Scientist: The target is a thioredoxin domain protein from Profftella.

Target sequence: MTFLKLNKNNKNNLKLAILQKKWIIACLCARWCDNCRKYKINFFKLSQRYLKYYFVWIDIEDQYHIIGDFDINNFPTLLIQYGNKVLFFGEVESKISLTEFIFNNIYQKNKELNSNFLLEKENKFWQKNIELSFRLNKNYL

Starting minibinder: MPEEGERINTLEDMKKVLIEEARKKGLSDEEIEKIIEYFIEYLKNMGMSNLDKISENGMTRFTIRLILRKLVRKLRAAQ

Predicted complex (target, then binder):
């Protein structure tokens, strides 16, 4: 399966995908946001075209325990990981073509296997604070 | 008072929570008036063109606090 809407029953599936060093393409959104509604349809269609990626939909209203204290307030927001390495965190202006460009570009750069993609202080912040397996454990209660 | 995860389904109740949270941060009444203006602008930017039609599941107190942090930064940048 290449698409997961995160909920209490499938958190372990996401944790396992991260442990197995899969490519994780996650979108953070809220269902009250109309921009998110149209974007979600296209995000799902994209997941059907890229079967090697693990696409994750995270509704922040349902998953607020996971989001906690970090500063995310514009939607949709894209989060890309390779295993537990955070490679991108940012807003995508509800444009699925921008999302597709971003993850393809990151995939190509990281394909060299010796990639040091986390090169900046901002990436260190993402790794310590945004990374999904960390957030899933924080939400345990 | 709504709990962190309870849904707030009307703009009026969202404003009440927004004001409550803004007062906890020490904002003045004048600053809170600006915050309300910014909040309405924020909702429009998220694509909510008809503010009387709040989406089926509303907004949690958690999300209102998240948005408030953004709006306070905007307020301080304008001062």
């Amino acid at each position: 399966m290449t698409f997961l809407k995160l909920n209490k029953n499938n958190k372990n599936n996401l944790k396992l995908a991260i442990l197995q060093k899969k490519w994780i393409i996650a979108c953070l959104c809220a269902r009250w946001c109309d921009n998110c509604r149209k974007y979600k349809i296209n995000f799902f269609k994209l997941s059907q075209r890229y079967l090697k990626y693990y696409f994750v939909w995270i509704d922040i209203e349902d998953q607020y325990h996971i989001i906690g204290d970090f500063d995310i307030n514009n939607f949709p927001t894209l989060l890309i990981q390779y295993g537990n390495k955070v490679l991108f965190f940012g807003e995508v202006e509800s444009k699925i073509s921008l999302t597709e460009f971003i993850f393809n570009n990151i995939y190509q750069k990281n394909k060299e296997l010796n990639s040091n993609f986390l090169l900046e202080k901002e990436n260190k912040f993402w790794q310590k604070n945004i990374e999904l397996s960390f957030r899933l454990n924080k939400n345990y209660l | 008072m709504p709990e962190e995860g309870e849904r707030i389904n009307t703009l009026e109740d969202m404003k009440k929570v927004l004001i409550e949270e803004a007062r906890k941060k020490g904002l003045s009444d004048e600053e809170i008036e600006k915050i309300i203006e910014y909040f309405i602008e924020y909702l429009k930017n998220m694509g909510m063109s008809n503010l009387d039609k709040i989406s089926e599941n509303g907004m949690t107190r958690f999300t209102i606090r998240l948005i408030l942090r953004k709006l306070v930064r905007k307020l301080r940048a304008a001062q």

All structures and binding outcomes here are computed, and none has been tested by experiment.

Is the binder with L43W+T60D predicted to bind more strongly than the starting design?

Colleague: No, far more weakly. Binder T60, in a loop, rests against target E61 and hydrogen-bonds to it through both side chain and backbone, while L43 in helix 2 only grazes target W32. The variant cannot be placed reliably, so its contacts are unknown. Aspartate may repel E61, though the bulky tryptophan could also contribute.

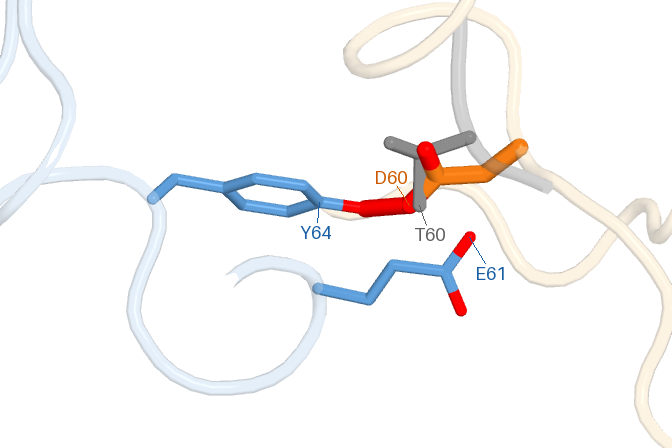
T60D beside target E61 and Y64, with the old side chain gray, the new one orange and target residues blue. Each close-up shows one of several predicted models, with close polar atoms joined by dashes; the text follows the consensus of the predictions, so the two can differ.

Scientist: Estimate whether G5N+T63S improves, impairs or maintains binding.

Colleague: It likely improves it greatly, and this candidate becomes the current lead. Binder loop residue N5 lies against target Y64, which glycine hardly reaches. In helix 3, S63 keeps threonine's contacts with target W32 and E61 and adds a hydrogen bond to W32, perhaps because losing a methyl lets the hydroxyl settle better. Binder R7 also shifts its salt bridge from target D62 to E61. Either edit could be responsible.

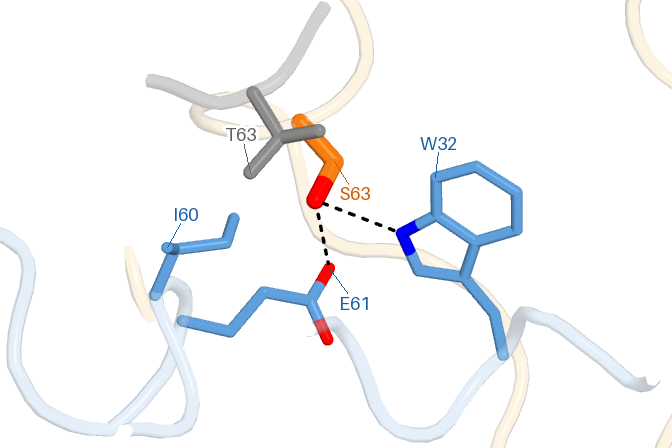
T63S with target W32, I60 and E61.

Scientist: What consequence does M46Q+M59I have for binding?

Colleague: Essentially none is predicted, so the lead stays. In binder helix 2, Q46 gives up methionine's contact with target C33 but hydrogen-bonds to target N74 and the F75 backbone. Like loop residue I59, it preserves packing against target W32. The new polar contacts may simply offset what is lost.

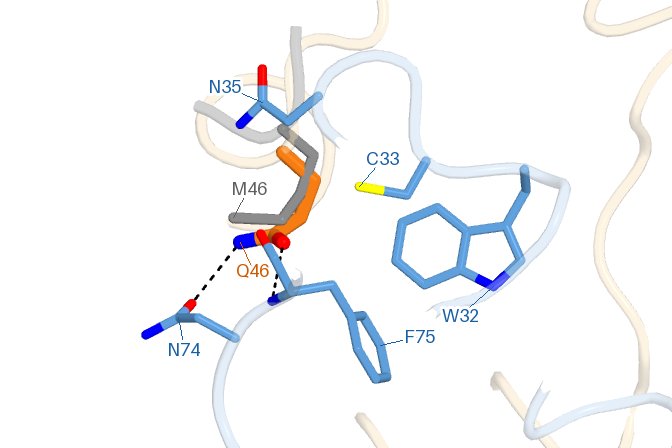
M46Q with target W32, C33, N35, N74 and F75.

Scientist: Rate T60Y+S63H: helps, hurts or neutral?

Colleague: It hurts badly in the prediction. Binder Y60 keeps the backbone hydrogen bond to target E61 but loses the side-chain one. H63 retains serine's hydrogen bonds and also touches target I60 and F75, yet binder E4 and N5 leave target Y64. The larger rings may crowd this patch and displace the binder's N-terminal loop.

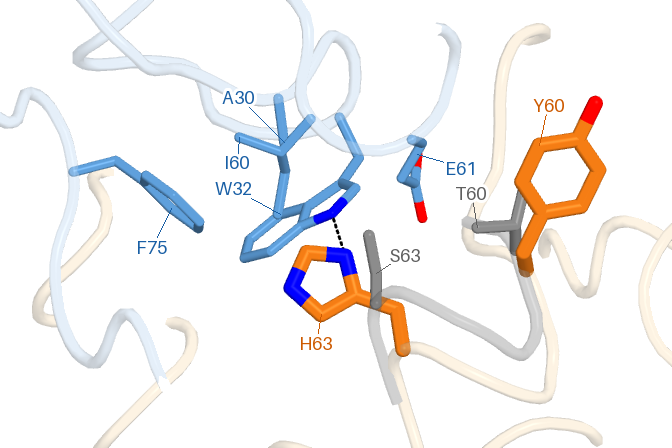
T60Y+S63H with target W32, I60, E61 and F75.

Scientist: Is the F62Y+L66I candidate a stronger binder than the current lead?

Colleague: No, it is predicted to be about equivalent and is not kept. Both edits sit in binder helix 3. Y62 still lies against target I60 and Y64, trading contact with I67 for a hydrogen bond to the G68 backbone. Binder I66 meets target N73, whereas leucine only brushes target I60, F70 and I72. This face seems to tolerate conservative changes.

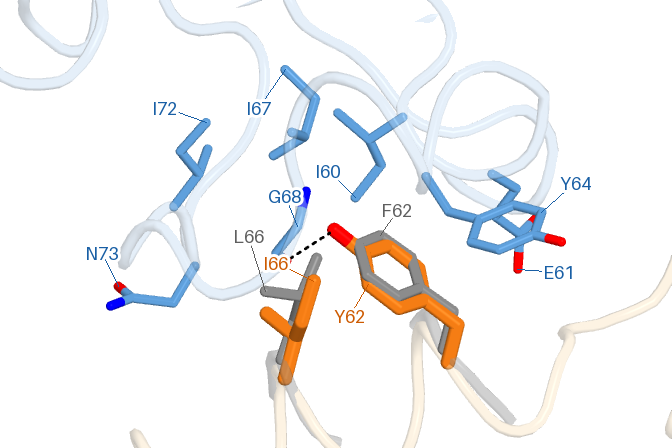
F62Y+L66I with target I60, Y64, I67, G68 and N73.

Scientist: Would you expect F62M+K70A to improve, impair or maintain binding?

Colleague: It likely maintains it, leaving the lead unchanged. Binder M62 covers target I60 and Y64 as phenylalanine does, and touches E61 instead of I67, so a flexible hydrophobic chain can apparently stand in for the ring. Further along helix 3, A70 keeps lysine's contact with target N73 but loses N74.

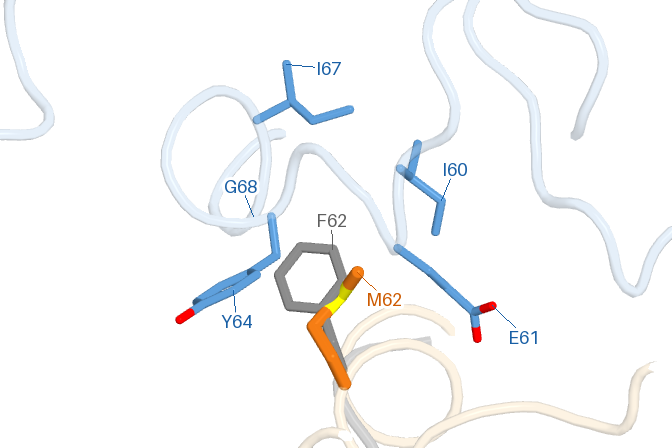
F62M with target I60, E61, Y64, I67 and G68.

Scientist: What does K70R+R73Y do to binding?

Colleague: Predicted binding is about unchanged, and the lead stands. Binder R70 touches target N73 but no longer N74. Binder R73, also in helix 3, forms a salt bridge with target D71, whereas Y73 finds no lasting partner. That bridge may contribute little, as is common for charge pairs exposed to water.

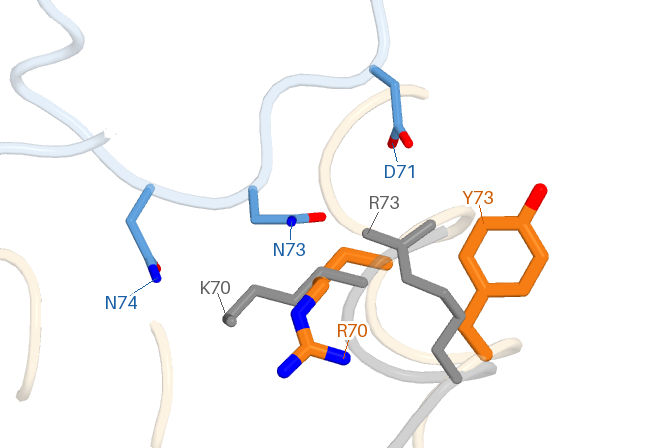
K70R+R73Y with target D71, N73 and N74.

Scientist: Does M46Q+R73K help, hurt or come out neutral?

Colleague: Neutral, as modeled, so neither edit is kept. Binder K73 preserves the salt bridge to target D71. Q46 again exchanges packing against target C33 for hydrogen bonds to N74 and the F75 backbone. It keeps its backbone pairing with target N35 but loses that with D34. Glutamine looks like a workable substitute with no evident advantage.

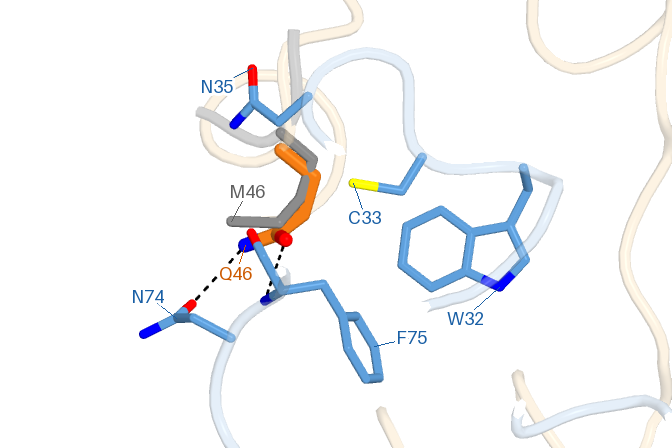
M46Q among target W32, C33, N35, N74 and F75.

Scientist: Does N5S+L43K bind more strongly than the current lead?

Colleague: No, it is predicted to be weaker. The shorter binder S5 loses asparagine's contact with target Y64. K43 makes no stable target contact, where leucine lightly touches target W32. The cost could come from releasing Y64, from putting a charge in a hydrophobic position of helix 2, or both.

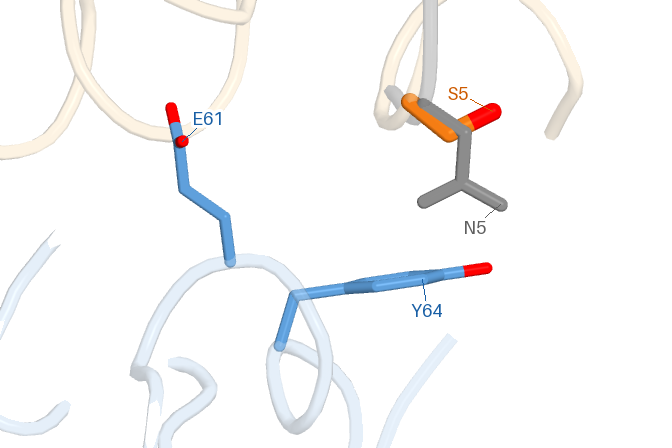
N5S with target E61 and Y64.

Scientist: Estimate the effect of T60I+R73M on binding.

Colleague: It likely impairs it severely, and no trustworthy bound arrangement emerges. Binder I60 lacks the hydroxyl that bonds to target E61, and M73 cannot form a salt bridge with target D71. Since the candidate carrying R73Y tolerates losing that bridge, T60I is the likelier cause.

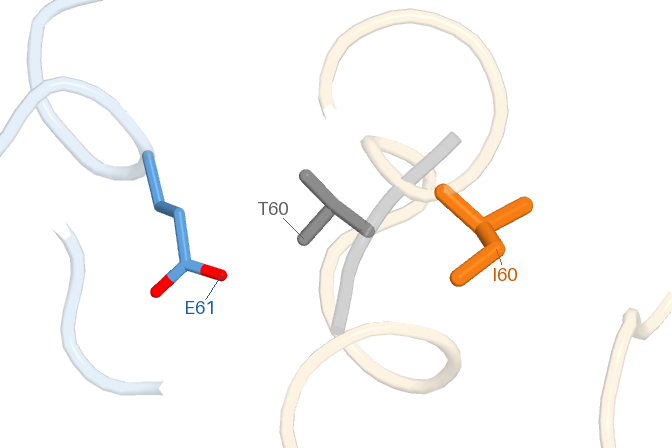
T60I with target E61.

Scientist: What consequence does N57D+K70Y have?

Colleague: Predicted binding becomes stronger, and both edits join the current lead. Binder loop residue D57 lies against target R31 as asparagine does, and its negative charge may suit that arginine, although no salt bridge appears. Y70 keeps contact with target N73, perhaps offering it a broader surface, and loses N74. The contacts alone don't explain the gain.

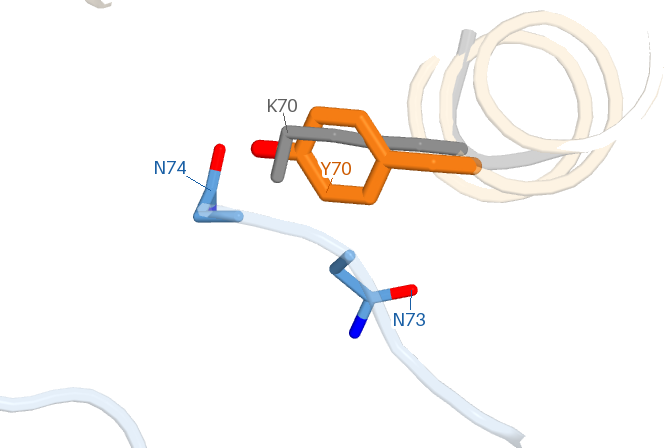
K70Y with target N73 and N74.

Scientist: How do you rate M1S+T60S: helpful, harmful or neutral?

Colleague: Neutral by prediction, so the lead is retained. At the binder's N-terminus, S1 makes a backbone hydrogen bond to target Y64, where methionine has no settled contact. S60 reproduces all of threonine's interactions with target E61. Set beside the aspartate, tyrosine and isoleucine candidates, this suggests that position 60 needs a small side chain with a hydroxyl.

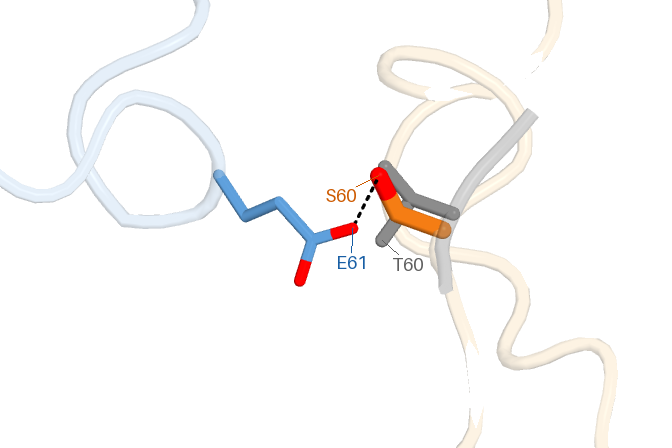
T60S with target E61.

Scientist: Is N9K+M48V a stronger binder than the current lead?

Colleague: Yes, it is predicted to be stronger and takes over as the lead. Both are binder loop positions. Neither N9 nor K9 holds a target contact, and V48 only skims target W32 and D34, whereas methionine packs against W32. Meanwhile, binder L43 settles onto W32, and M46 regains a backbone hydrogen bond to target N35. Valine may let its neighbors fit better, or lysine may complement the acidic site from a distance, but the two effects cannot be separated.

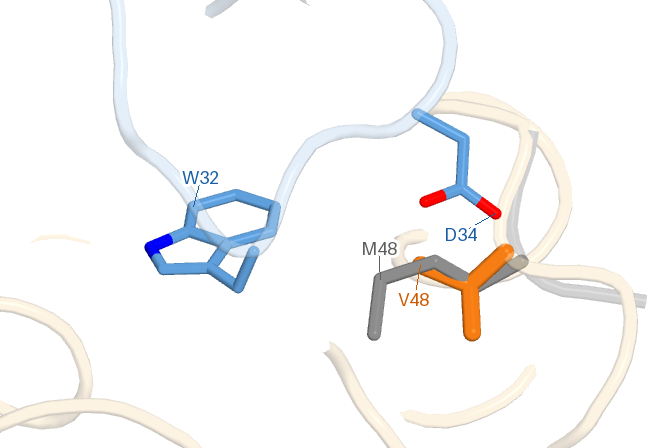
M48V with target W32 and D34.

Scientist: Is K9P+Y70K expected to improve, impair or maintain binding?

Colleague: It likely impairs it greatly. Binder position 9 stays off the target, K70 touches target N73 as tyrosine does, and binder S63 loses its packing against target E61. Such small contact changes hardly account for the drop. Proline may distort the loop by restricting its backbone, and removing tyrosine may undo some of the earlier gain.

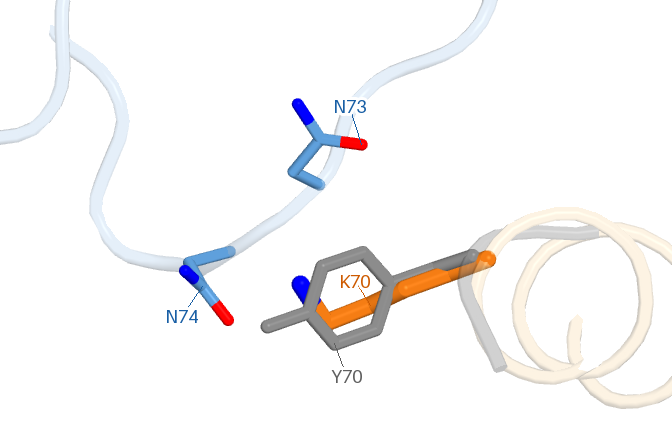
Y70K with target N73 and N74.

Scientist: What happens to binding with M1S+E3R?

Colleague: Little or nothing in the model, and the lead stays. Binder M1 grazes target Y64 and L141, while S1 grazes only L141. Neither glutamate nor arginine at binder position 3 engages the target steadily, which probably explains why reversing the charge is tolerated.

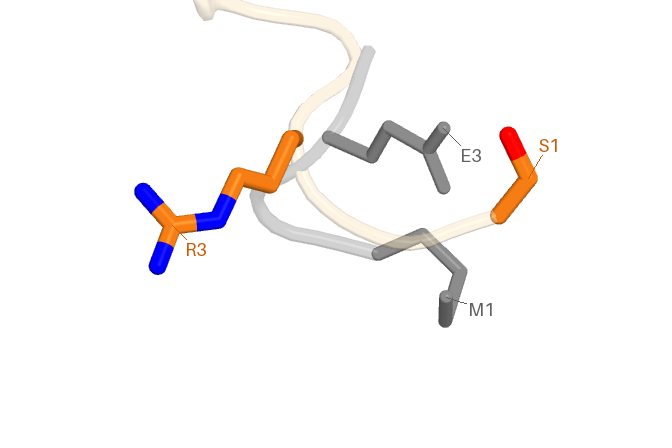
M1S+E3R, with no target residue near enough to be drawn.

Scientist: Rate E4K+D57L: helps, hurts or neutral?

Colleague: It is predicted to hurt. Binder K4 loses glutamate's packing against target Y64, and L57 lies against target W32, whereas aspartate lightly touches target R31. The salt bridge from binder R7 to target E61 also disappears, as do binder L43's packing against W32 and a backbone hydrogen bond from M46 to target N35. The new hydrophobic contact apparently cannot repay these losses.

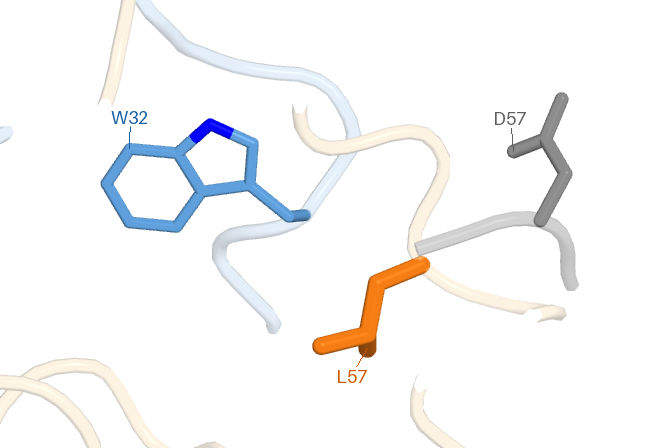
D57L with target W32, the old binder overlaid on the new pose.

Scientist: Which design comes out best overall?

Colleague: The one carrying G5N+N9K+M48V+N57D+T63S+K70Y, which is predicted to bind far better than the start, with a confidently modeled interface.

Final sequence: MPEENERIKTLEDMKKVLIEEARKKGLSDEEIEKIIEYFIEYLKNMGVSNLDKISEDGMTRFSIRLILRYLVRKLRAAQ

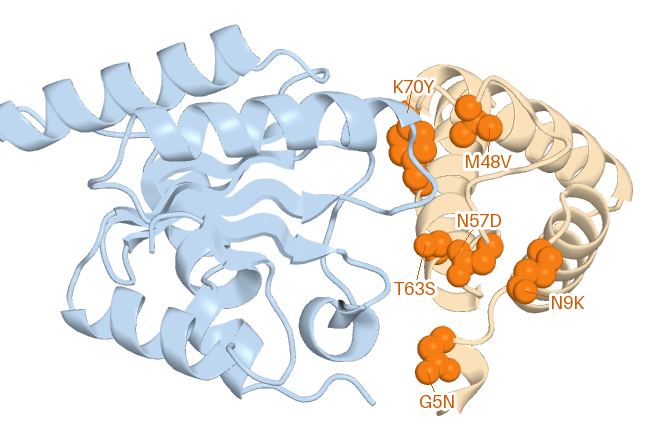
The whole final complex, with the target pale blue, the binder pale orange and side chains that differ from the start as orange spheres.

Scientist: What does this target want from a binder?

Colleague: The predictions favor an interface built around target W32 and E61, though paired edits make each position's preference an inference. W32 is surrounded by largely hydrophobic binder side chains, including Y42, L43, M46, M59 and I67, while M46's backbone pairs with target D34 and N35. E61 is best served by small hydroxyl residues, threonine or serine at binder position 60 and serine at 63, supported by R7's salt bridge.

Target Y64 is covered by binder E4, N5 and a large hydrophobic or aromatic residue at 62. The favored binder also combines aspartate at 57 with tyrosine at 70, and lysine at 9 with valine at 48. Its positions 1, 3 and 73 appear permissive.

The predictions argue against acidic, bulky or purely hydrophobic residues at binder position 60, and against edits that pull the N-terminal loop off target Y64. Tryptophan or lysine at 43, histidine at 63, leucine at 57 and proline at 9 also deserve caution, since each appears only in a candidate expected to bind more weakly.